A nanobody on a nucleotidyl transferase domain, one swap at a time

The target is a polymerase nucleotidyl transferase domain-containing protein from Sulfolobaceae, and the sequence shown may be only one domain of it. The binder is a nanobody, a single antibody domain that reaches its target mostly through three loops, CDR1 to CDR3. Both chains are numbered sequentially from their first residue.

Target sequence: MRVIYEERMEVLNNIEKYLNEIKSAVLEKDPKAKILLFGSFVRGNFRPDSDIDILIISEEFGDNPHKYAELVNYIRDKIKHYSLFEFHVVTKKTYEEWYRKFIDVYREI

Starting binder sequence: QVQLVESGGGLVQAGGSLRLSCAASGFTFADTSVHWYRQAPGKEREWVAAIVHGGGRPHYADSVKGRFTISRDNAKNTVYLQMNSLKPEDTAVYYCNVDIWTVDLHLDDYWGQGTQVTVSA

Folding the sequences together gives this model.
């Protein structure tokens, strides 16, 4: 759809603004959180139908579907076009056991 | 080797002020968010304030907003906690804390030894 394409291009053309807004929203809820950008966007093989993968490491919000929904809804209330982003919200334990092994290229925001 | 050394604690009357310092070494200080925690006797350690990396925005627990100010001096690798309008319930050992990335992307947690703050009625 043309509207969806325009929304995705808006995000891509203003990516640093969106990342800063995501960072601010996360840190407002958990100042201890760590946030990584990873996946195809960082690797440089991003496709038109790809998501931008955001990993949020948070003891308060990680590994809990209800806390996930609370945090992600808060982020989505703060950013205009959120459908391009895929949020992964995990504890440090899950990060260490699973995600750390898969992340080859990353950017901390 | 990562080191965090708190100082500036002491005994002060209610309504008074203290300035805590956390001197840091052994990591890239400017790229690291620094946190203050406190622990009163018989209570769990509680988060107090944070200053985010990269000239970052300060964050405060509700119990200290408007009274405490966190700041950092990257040239001196030091974080400060200015504590004003102190109350007896602020009595605690105050700790600074960082989480540091290793080259293998482990996230390691480091704490100072703490500095005692005692606020008398």
């Amino acid at each position: 759809m043309r509207v969806i394409y325009e929304e995705r291009m808006e995000v891509l053309n203003n990516i640093e603004k969106y990342l800063n807004e995501i960072k601010s929203a996360v840190l407002e809820k958990d100042p201890k959180a760590k946030i990584l950008l990873f996946g195809s966007f960082v690797r440089g093989n991003f496709r038109p139908d790809s998501d931008i993968d955001i990993l949020i490491i948070s003891e308060e919000f990680g590994d809990n579907p209800h806390k996930y929904a609370e945090l992600v809804n808060y982020i989505r209330d703060k950013i205009k076009h959120y459908s391009l982003f895929e949020f992964h919200v995990v504890t440090k334990k899950t990060y260490e056991e699973w995600y750390r092994k898969f992340i080859d290229v990353y950017r901390e925001i | 080797q990562v080191q965090l050394v708190e100082s500036g604690g002491g005994l002060v009357q209610a309504g008074g002020s203290l300035r805590l310092s956390c001197a840091a070494s052994g990591f890239t200080f400017a790229d690291t968010s620094v946190h203050w925690y406190r622990q009163a006797p018989g209570k769990e350690r509680e988060w107090v304030a944070a200053i985010v990396h990269g000239g970052g925005r300060p964050h405060y627990a509700d119990s200290v907003k408007g009274r405490f100010t966190i700041s950092r001096d990257n040239a001196k690798n030091t974080v400060y906690l200015q504590m004003n309008s102190l109350k007896p319930e602020d009595t605690a050992v105050y700790y600074c804390n960082v989480d540091i990335w290793t080259v293998d992307l482990h996230l390691d947690d480091y704490w100072g030894q703490g500095t005692q703050v005692t606020v008398s009625a």

Every structure and every outcome described here was computed; nothing was tested at the bench.

In the starting model, the binder sat on a patch of the target built from helix residues (K23, L27, E28, K92, Y95, E96, R100), strand residues (K34, L36, I57) and nearby loops (P31, K32, Y106, E108, I109). The patch mixed greasy side chains with many charged ones, more basic than acidic. The binder's CDR3 did most of the work. Its W101 lay against the target's K34, L36, Y95 and E108, its D99 paired with the target's K32, and its L105, H106 and L107 ran along the helix carrying Y95, E96 and R100. CDR2 covered the target's L27 and P31, with V52 and H59. Each step below changed the parent, meaning the best design so far.

The first step was V52I, in CDR2. V52 rested on the target's L27, one greasy side chain against another. The swap is predicted to be advantageous, so V52I was carried into the parent. I52 stayed on L27, while the binder's H35 lost its contact with P31 and D109 its salt bridge with K32. The likely reason is that the larger isoleucine buries more greasy surface against L27.

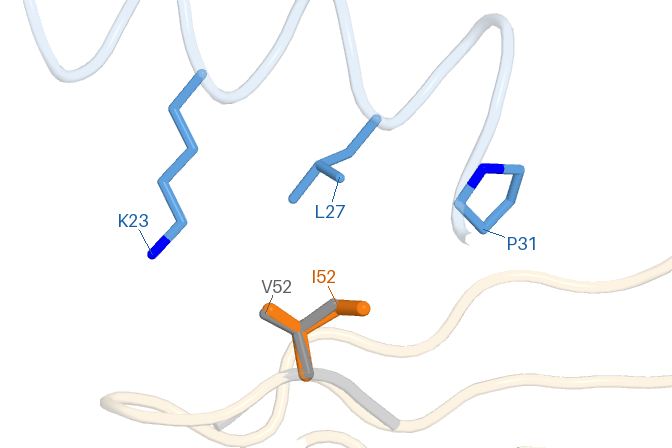
V52I in the binder, with the old side chain in gray, the new one in orange and the target's K23, L27 and P31 in blue. These views use one predicted model apiece and draw its polar contacts as dashes; the description keeps to bonds found in a majority of the models.

Next came W101D, in the middle of CDR3. W101 packed on the target's K34, L36, Y95 and E108 and also hydrogen-bonded to E108. The prediction called this swap severely damaging, and the parent stayed as it was. No reliable placement of the binder came back, so there were no new contacts to read. A small charged side chain probably cannot replace a broad aromatic one here, least of all beside the acidic E108.

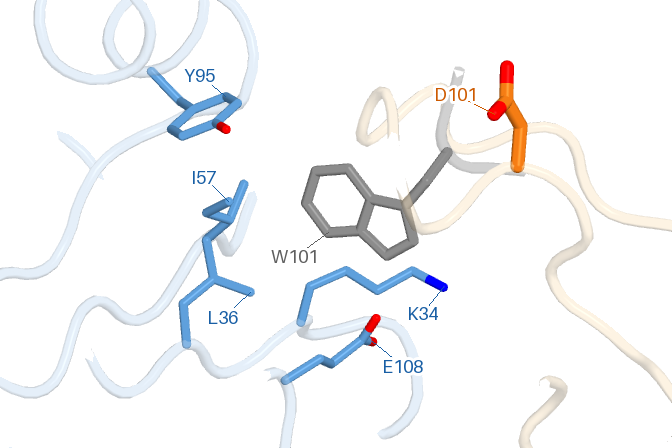
W101D in the binder, with the target's K34, L36, I57, Y95 and E108.

The third step, L105G, stripped a CDR3 side chain down to hydrogen. L105 packed on the target's R100 and Y106, while its backbone hydrogen-bonded to Y95. The swap is predicted to be tolerated, with essentially no change, and it was not kept. G105 held the backbone bond to Y95 and lost the packing, which suggests that the leucine side chain contributed little.

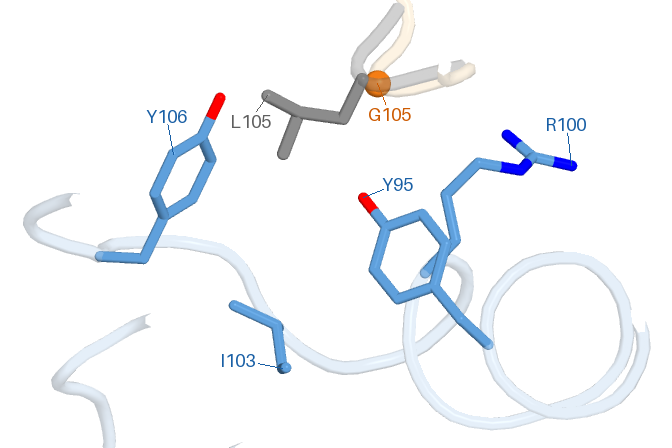
L105G in the binder, with the target's Y95, R100, I103 and Y106.

H53S followed, in CDR2. H53 sat at the edge of the interface, only just reaching the target's K23, E108 and I109. This one is predicted to be damaging, though not drastically, and was dropped. S53 had no lasting contact with the target, although the binder's H35 regained P31. The shorter side chain perhaps fell short of the surface.

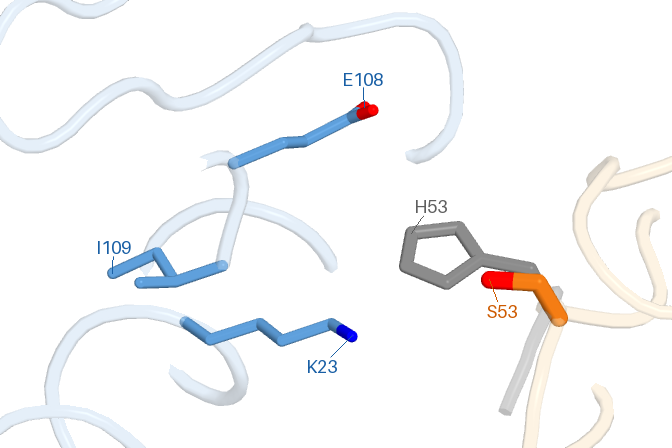
H53S in the binder, with the target's K23, E108 and I109.

The fifth step made four swaps together: I52P+N97G+L105F+L107R. In the parent, I52 covered the target's L27, N97 hydrogen-bonded to K32, L105 held Y95, R100 and Y106, and L107 packed on K34 while its backbone bonded to K92 and E96. Together they are predicted to be severely damaging, and the parent was unchanged. The binding pose was lost from the prediction. Placing R107 near the basic K34 and K92 may have hurt, but nothing here separates the four.

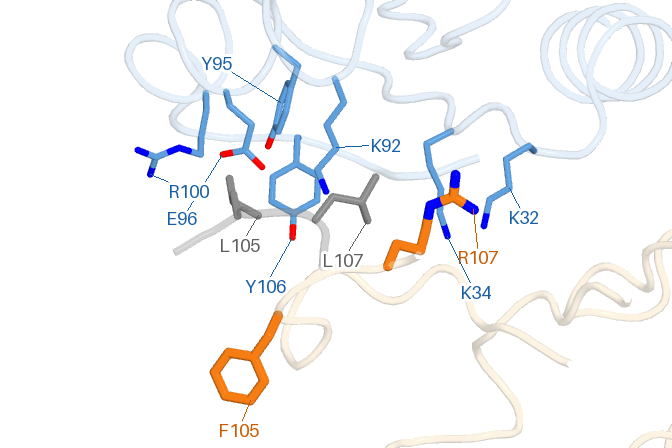
L107R and L105F laid onto the earlier design's pose, with the target's K32, K34, K92, Y95, E96, R100 and Y106.

Another group, D99T+L105F+H106L+L107Q, fell wholly within CDR3. D99 formed a salt bridge with the target's K32, H106 hydrogen-bonded to E96 and packed on E96 and R100, and L105 and L107 made the contacts just described. Again the outcome is predicted to be severely damaging, and none of the four was kept. With no trustworthy pose, the blame cannot be divided, though losing the charge of D99 opposite K32 is a plausible part of it.

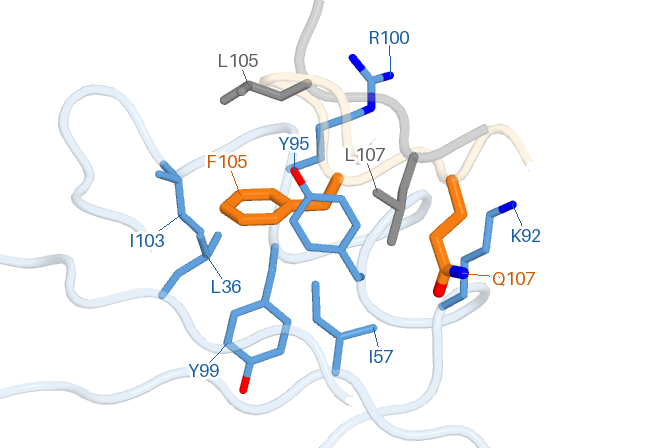
L105F and L107Q laid onto the earlier design's pose, with the target's L36, I57, K92, Y95, Y99, R100 and I103.

Step seven returned to one position with L105E. The parent's L105 still packed on the target's R100 and Y106 and bonded to Y95 through its backbone. Although glycine had been tolerated here, glutamate is predicted to be severely damaging, and it was rejected. E105 kept all of those contacts, and the binder's H53 even gained a hydrogen bond to K23, so the contacts do not explain the fall. One possibility is the cost of burying a charge where a greasy side chain had been.

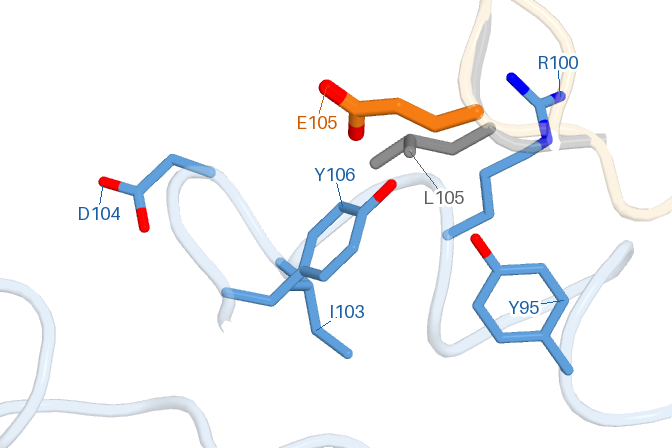
L105E in the binder, with the target's Y95, R100, I103, D104 and Y106.

D99G then tested the acidic residue alone. D99 paired with the target's K32. Removing its side chain is predicted to be severely damaging, so D99 stayed. No dependable interface was predicted for G99. Glycine has no charge to offer a basic stretch of the target, which probably accounts for much of the loss.

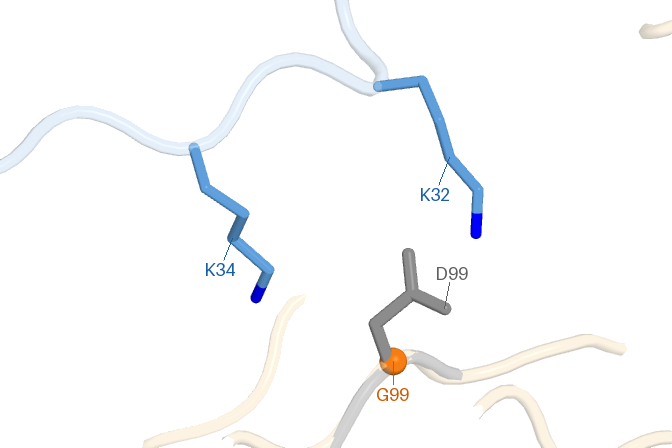
D99G laid onto the earlier design's pose, with the target's K32 and K34.

Step nine was W101F, at the central aromatic. W101 packed on the target's K34, L36, Y95 and E108 and hydrogen-bonded to E108. The swap is predicted to be advantageous, and F101 joined I52 in the parent. F101 kept the packing, added I57 and gave up the bond to E108. Elsewhere in the binder, H53 bonded to K23, W47 reached K32 and L105 reached I103, while N97 and D99 lost their side-chain links to K32. A smaller, wholly nonpolar ring may simply suit the greasy L36 and I57 better.

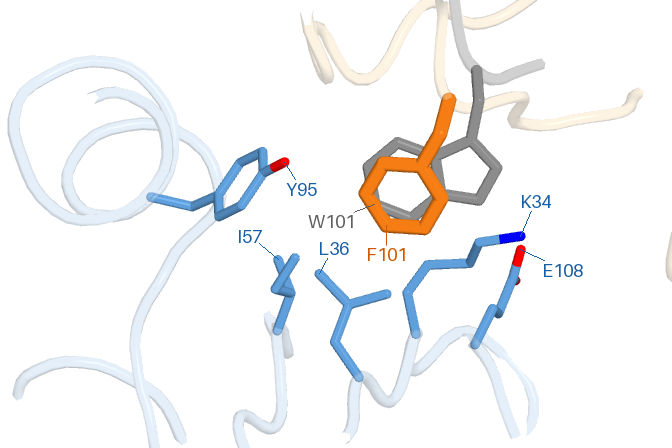
W101F in the binder, with the target's K34, L36, I57, Y95 and E108.

D109E lengthened an acidic side chain near the end of CDR3. D109 only grazed the target's K92. The result is predicted to be neutral, and the swap was not carried forward. E109 did form a salt bridge with K92, but a charge pair at the rim of an interface often adds little.

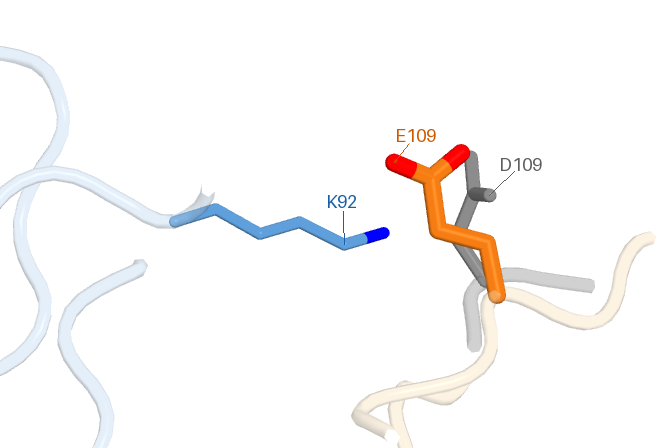
D109E in the binder, with the target's K92.

In H106Y, an aromatic replaced a histidine that hydrogen-bonded to the target's E96 and packed on E96 and R100. Here too the prediction saw no real difference, and the parent kept H106. Y106 packed on the same two residues and moved its hydrogen bond to R100. The binder's N97 and D99 regained K32, while W47 let go of it and D108 came near E96, acid beside acid. Gains and losses may have cancelled.

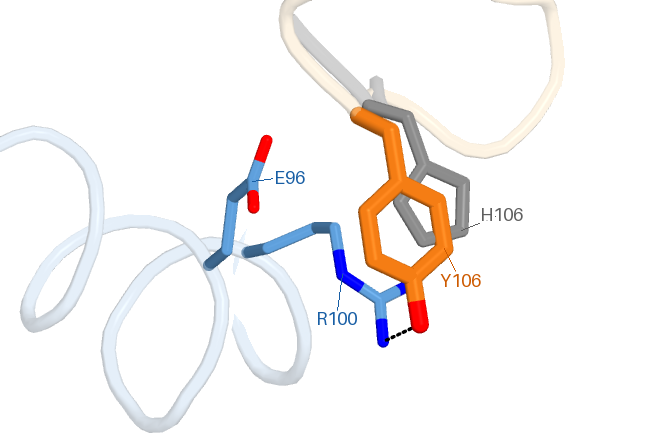
H106Y in the binder, with the target's E96 and R100.

D108N removed a charge from a residue that scarcely met the target's K92. It is predicted to be tolerated, about level with the parent, and was not adopted. N108 made no steady contact, as might be expected where there was so little to lose.

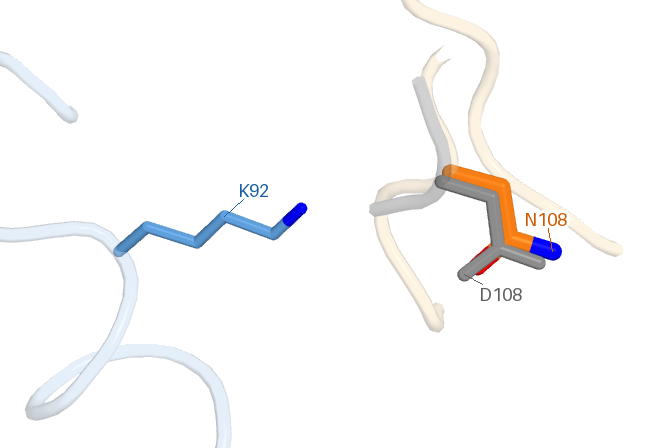
D108N in the binder, with the target's K92.

Step thirteen combined D99L+F101I+D104E+D108H. In this parent, D99 packed on the target's K34 and bonded to it through its backbone, F101 filled the pocket of K34, L36, I57, Y95 and E108, D104 made a backbone bond to R100, and D108 touched K92 lightly. The group is predicted to be severely damaging, and all four were discarded. The pose could not be trusted. Losing the acid at 99 and the ring at 101 are both reasonable suspects, but the step cannot tell them apart.

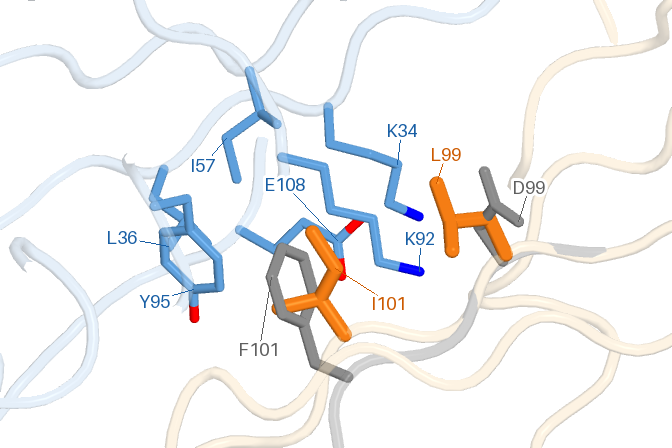
F101I and D99L laid onto the earlier design's pose, with the target's K34, L36, I57, K92, Y95 and E108.

H53S was then tried again, now beside F101. In this parent, H53 hydrogen-bonded to the target's K23. This time the swap is predicted to be neutral, and H53 stayed. S53 also bonded to K23, which may be why it fared better than in the earlier parent, where serine found no partner.

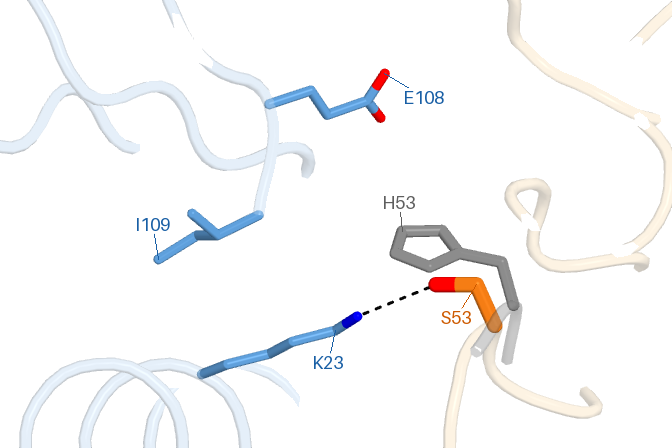
H53S in the binder beside F101, with the target's K23, E108 and I109.

The next group was G54N+R57V+D104E+H106Y. G54 had no steady contact, R57 formed a salt bridge with the target's E28, D104 held R100 through its backbone, and H106 worked on E96 and R100. The outcome is predicted to be severely damaging, with no dependable pose, and the parent did not change. H106Y had been harmless alone, so the trouble more likely lies in the other three or in the combination.

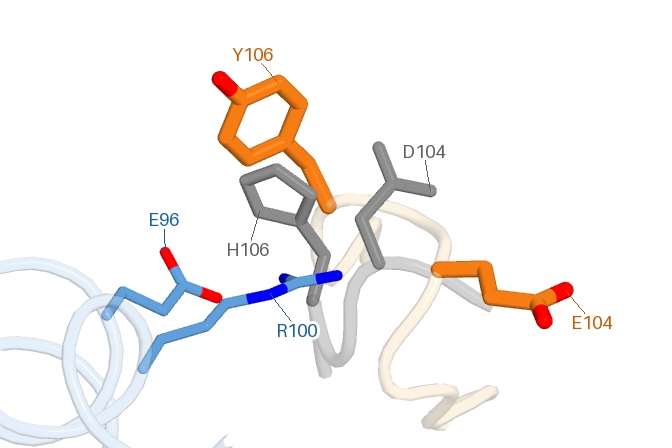
H106Y and D104E in the binder, with the target's E96 and R100.

Step sixteen joined R57D+L105G+H106Y+D109E. R57 paired with the target's E28, L105 packed on R100, I103 and Y106, H106 met E96 and R100, and D109 just brushed K92. Together they are predicted to be advantageous, and all four entered the parent. D57 and E109 had no steady contact, G105 kept its backbone bond to Y95, and Y106 packed on E96 and R100 and bonded to R100. The binder's Y37 and N97 gained K32, and H53 exchanged K23 for the backbone of I109. W47 lost K32 and L107 lost I57. Three of these swaps had been neutral alone, L105G in an earlier parent, and R57D was never tested alone, so the source of the gain is open.

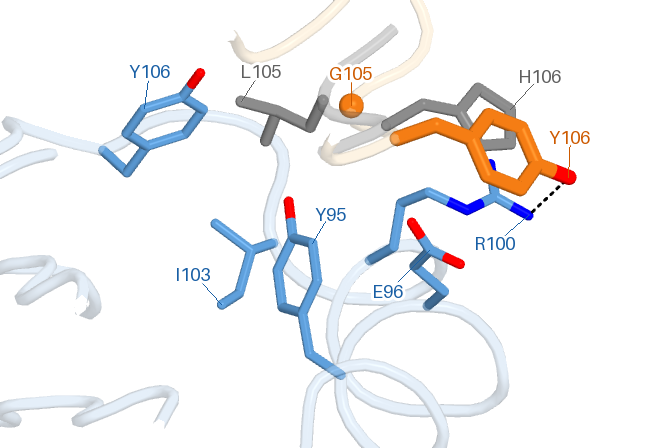
L105G and H106Y in the binder, with the target's Y95, E96, R100, I103 and Y106.

Y106E put an acid where the new tyrosine packed on the target's E96 and R100 and hydrogen-bonded to R100. It is predicted to be severely damaging, and Y106 remained. E106 did form a salt bridge with R100, but it no longer packed on E96. Repulsion from that like-charged neighbor probably outweighed the new pair.

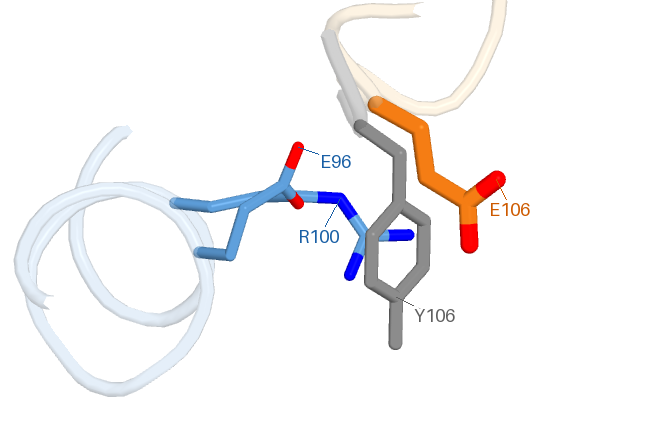
Y106E in the binder, with the target's E96 and R100.

The last step was D99Y. D99 paired with the target's K32 and made a backbone bond to K34. The swap is predicted to be damaging, though less so than glycine had been, and D99 was retained. Y99 packed on K32 and K34 and kept the backbone bond, and the binder's E109 picked up a salt bridge with K32. Even so, the aromatic contact did not make up for the lost acid, perhaps because K32 and K34 are both basic.

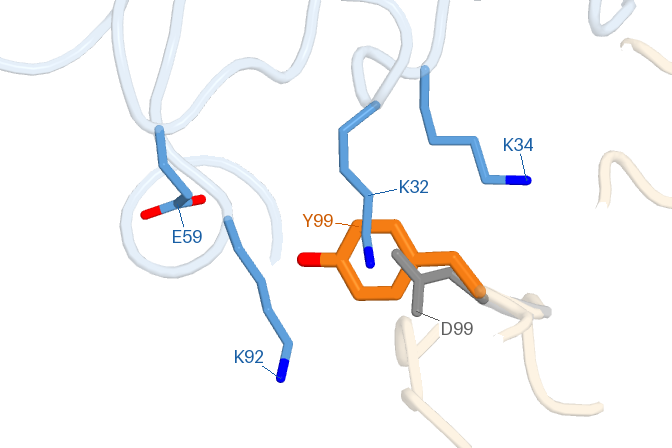
D99Y in the binder, with the target's K32, K34, E59 and K92.

The best design was therefore the parent from step sixteen, carrying V52I, R57D, W101F, L105G, H106Y and D109E. It is predicted to be a large improvement on the starting design.

Final binder sequence: QVQLVESGGGLVQAGGSLRLSCAASGFTFADTSVHWYRQAPGKEREWVAAIIHGGGDPHYADSVKGRFTISRDNAKNTVYLQMNSLKPEDTAVYYCNVDIFTVDGYLDEYWGQGTQVTVSA

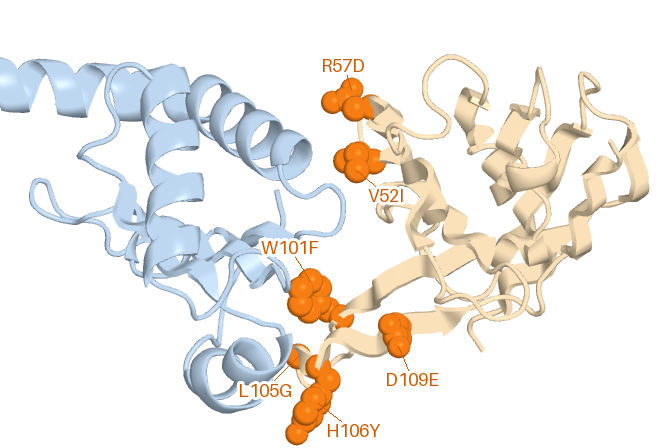
The whole final complex, with the target in pale blue, the binder in pale orange and the side chains that differ from the start as orange spheres.

Taken together, the predictions favor a binder with a greasy, aromatic center and an acid beside it. Position 101 wants an aromatic ring against the target's K34, L36, I57 and Y95. Phenylalanine did better than tryptophan, and aspartate failed. Position 99 wants aspartate, facing K32 and K34; glycine and tyrosine both did worse alone. Position 52 suits a greasy side chain over L27, with isoleucine ahead of valine. At 106, histidine or tyrosine can sit between E96 and R100, but glutamate should be avoided. Position 105 needs its backbone bond to Y95 more than a side chain: leucine and glycine were both acceptable, and glutamate was not. At 53, histidine is the safer choice, since serine held up only when it reached K23. Positions 108 and 109 tolerated modest changes. Some questions stay open, because changes at 97, 104 and 107 appeared only in groups that failed, and R57D only in one that succeeded. Until those are tested singly, the cautious course is to keep N97, D104 and L107 as they are.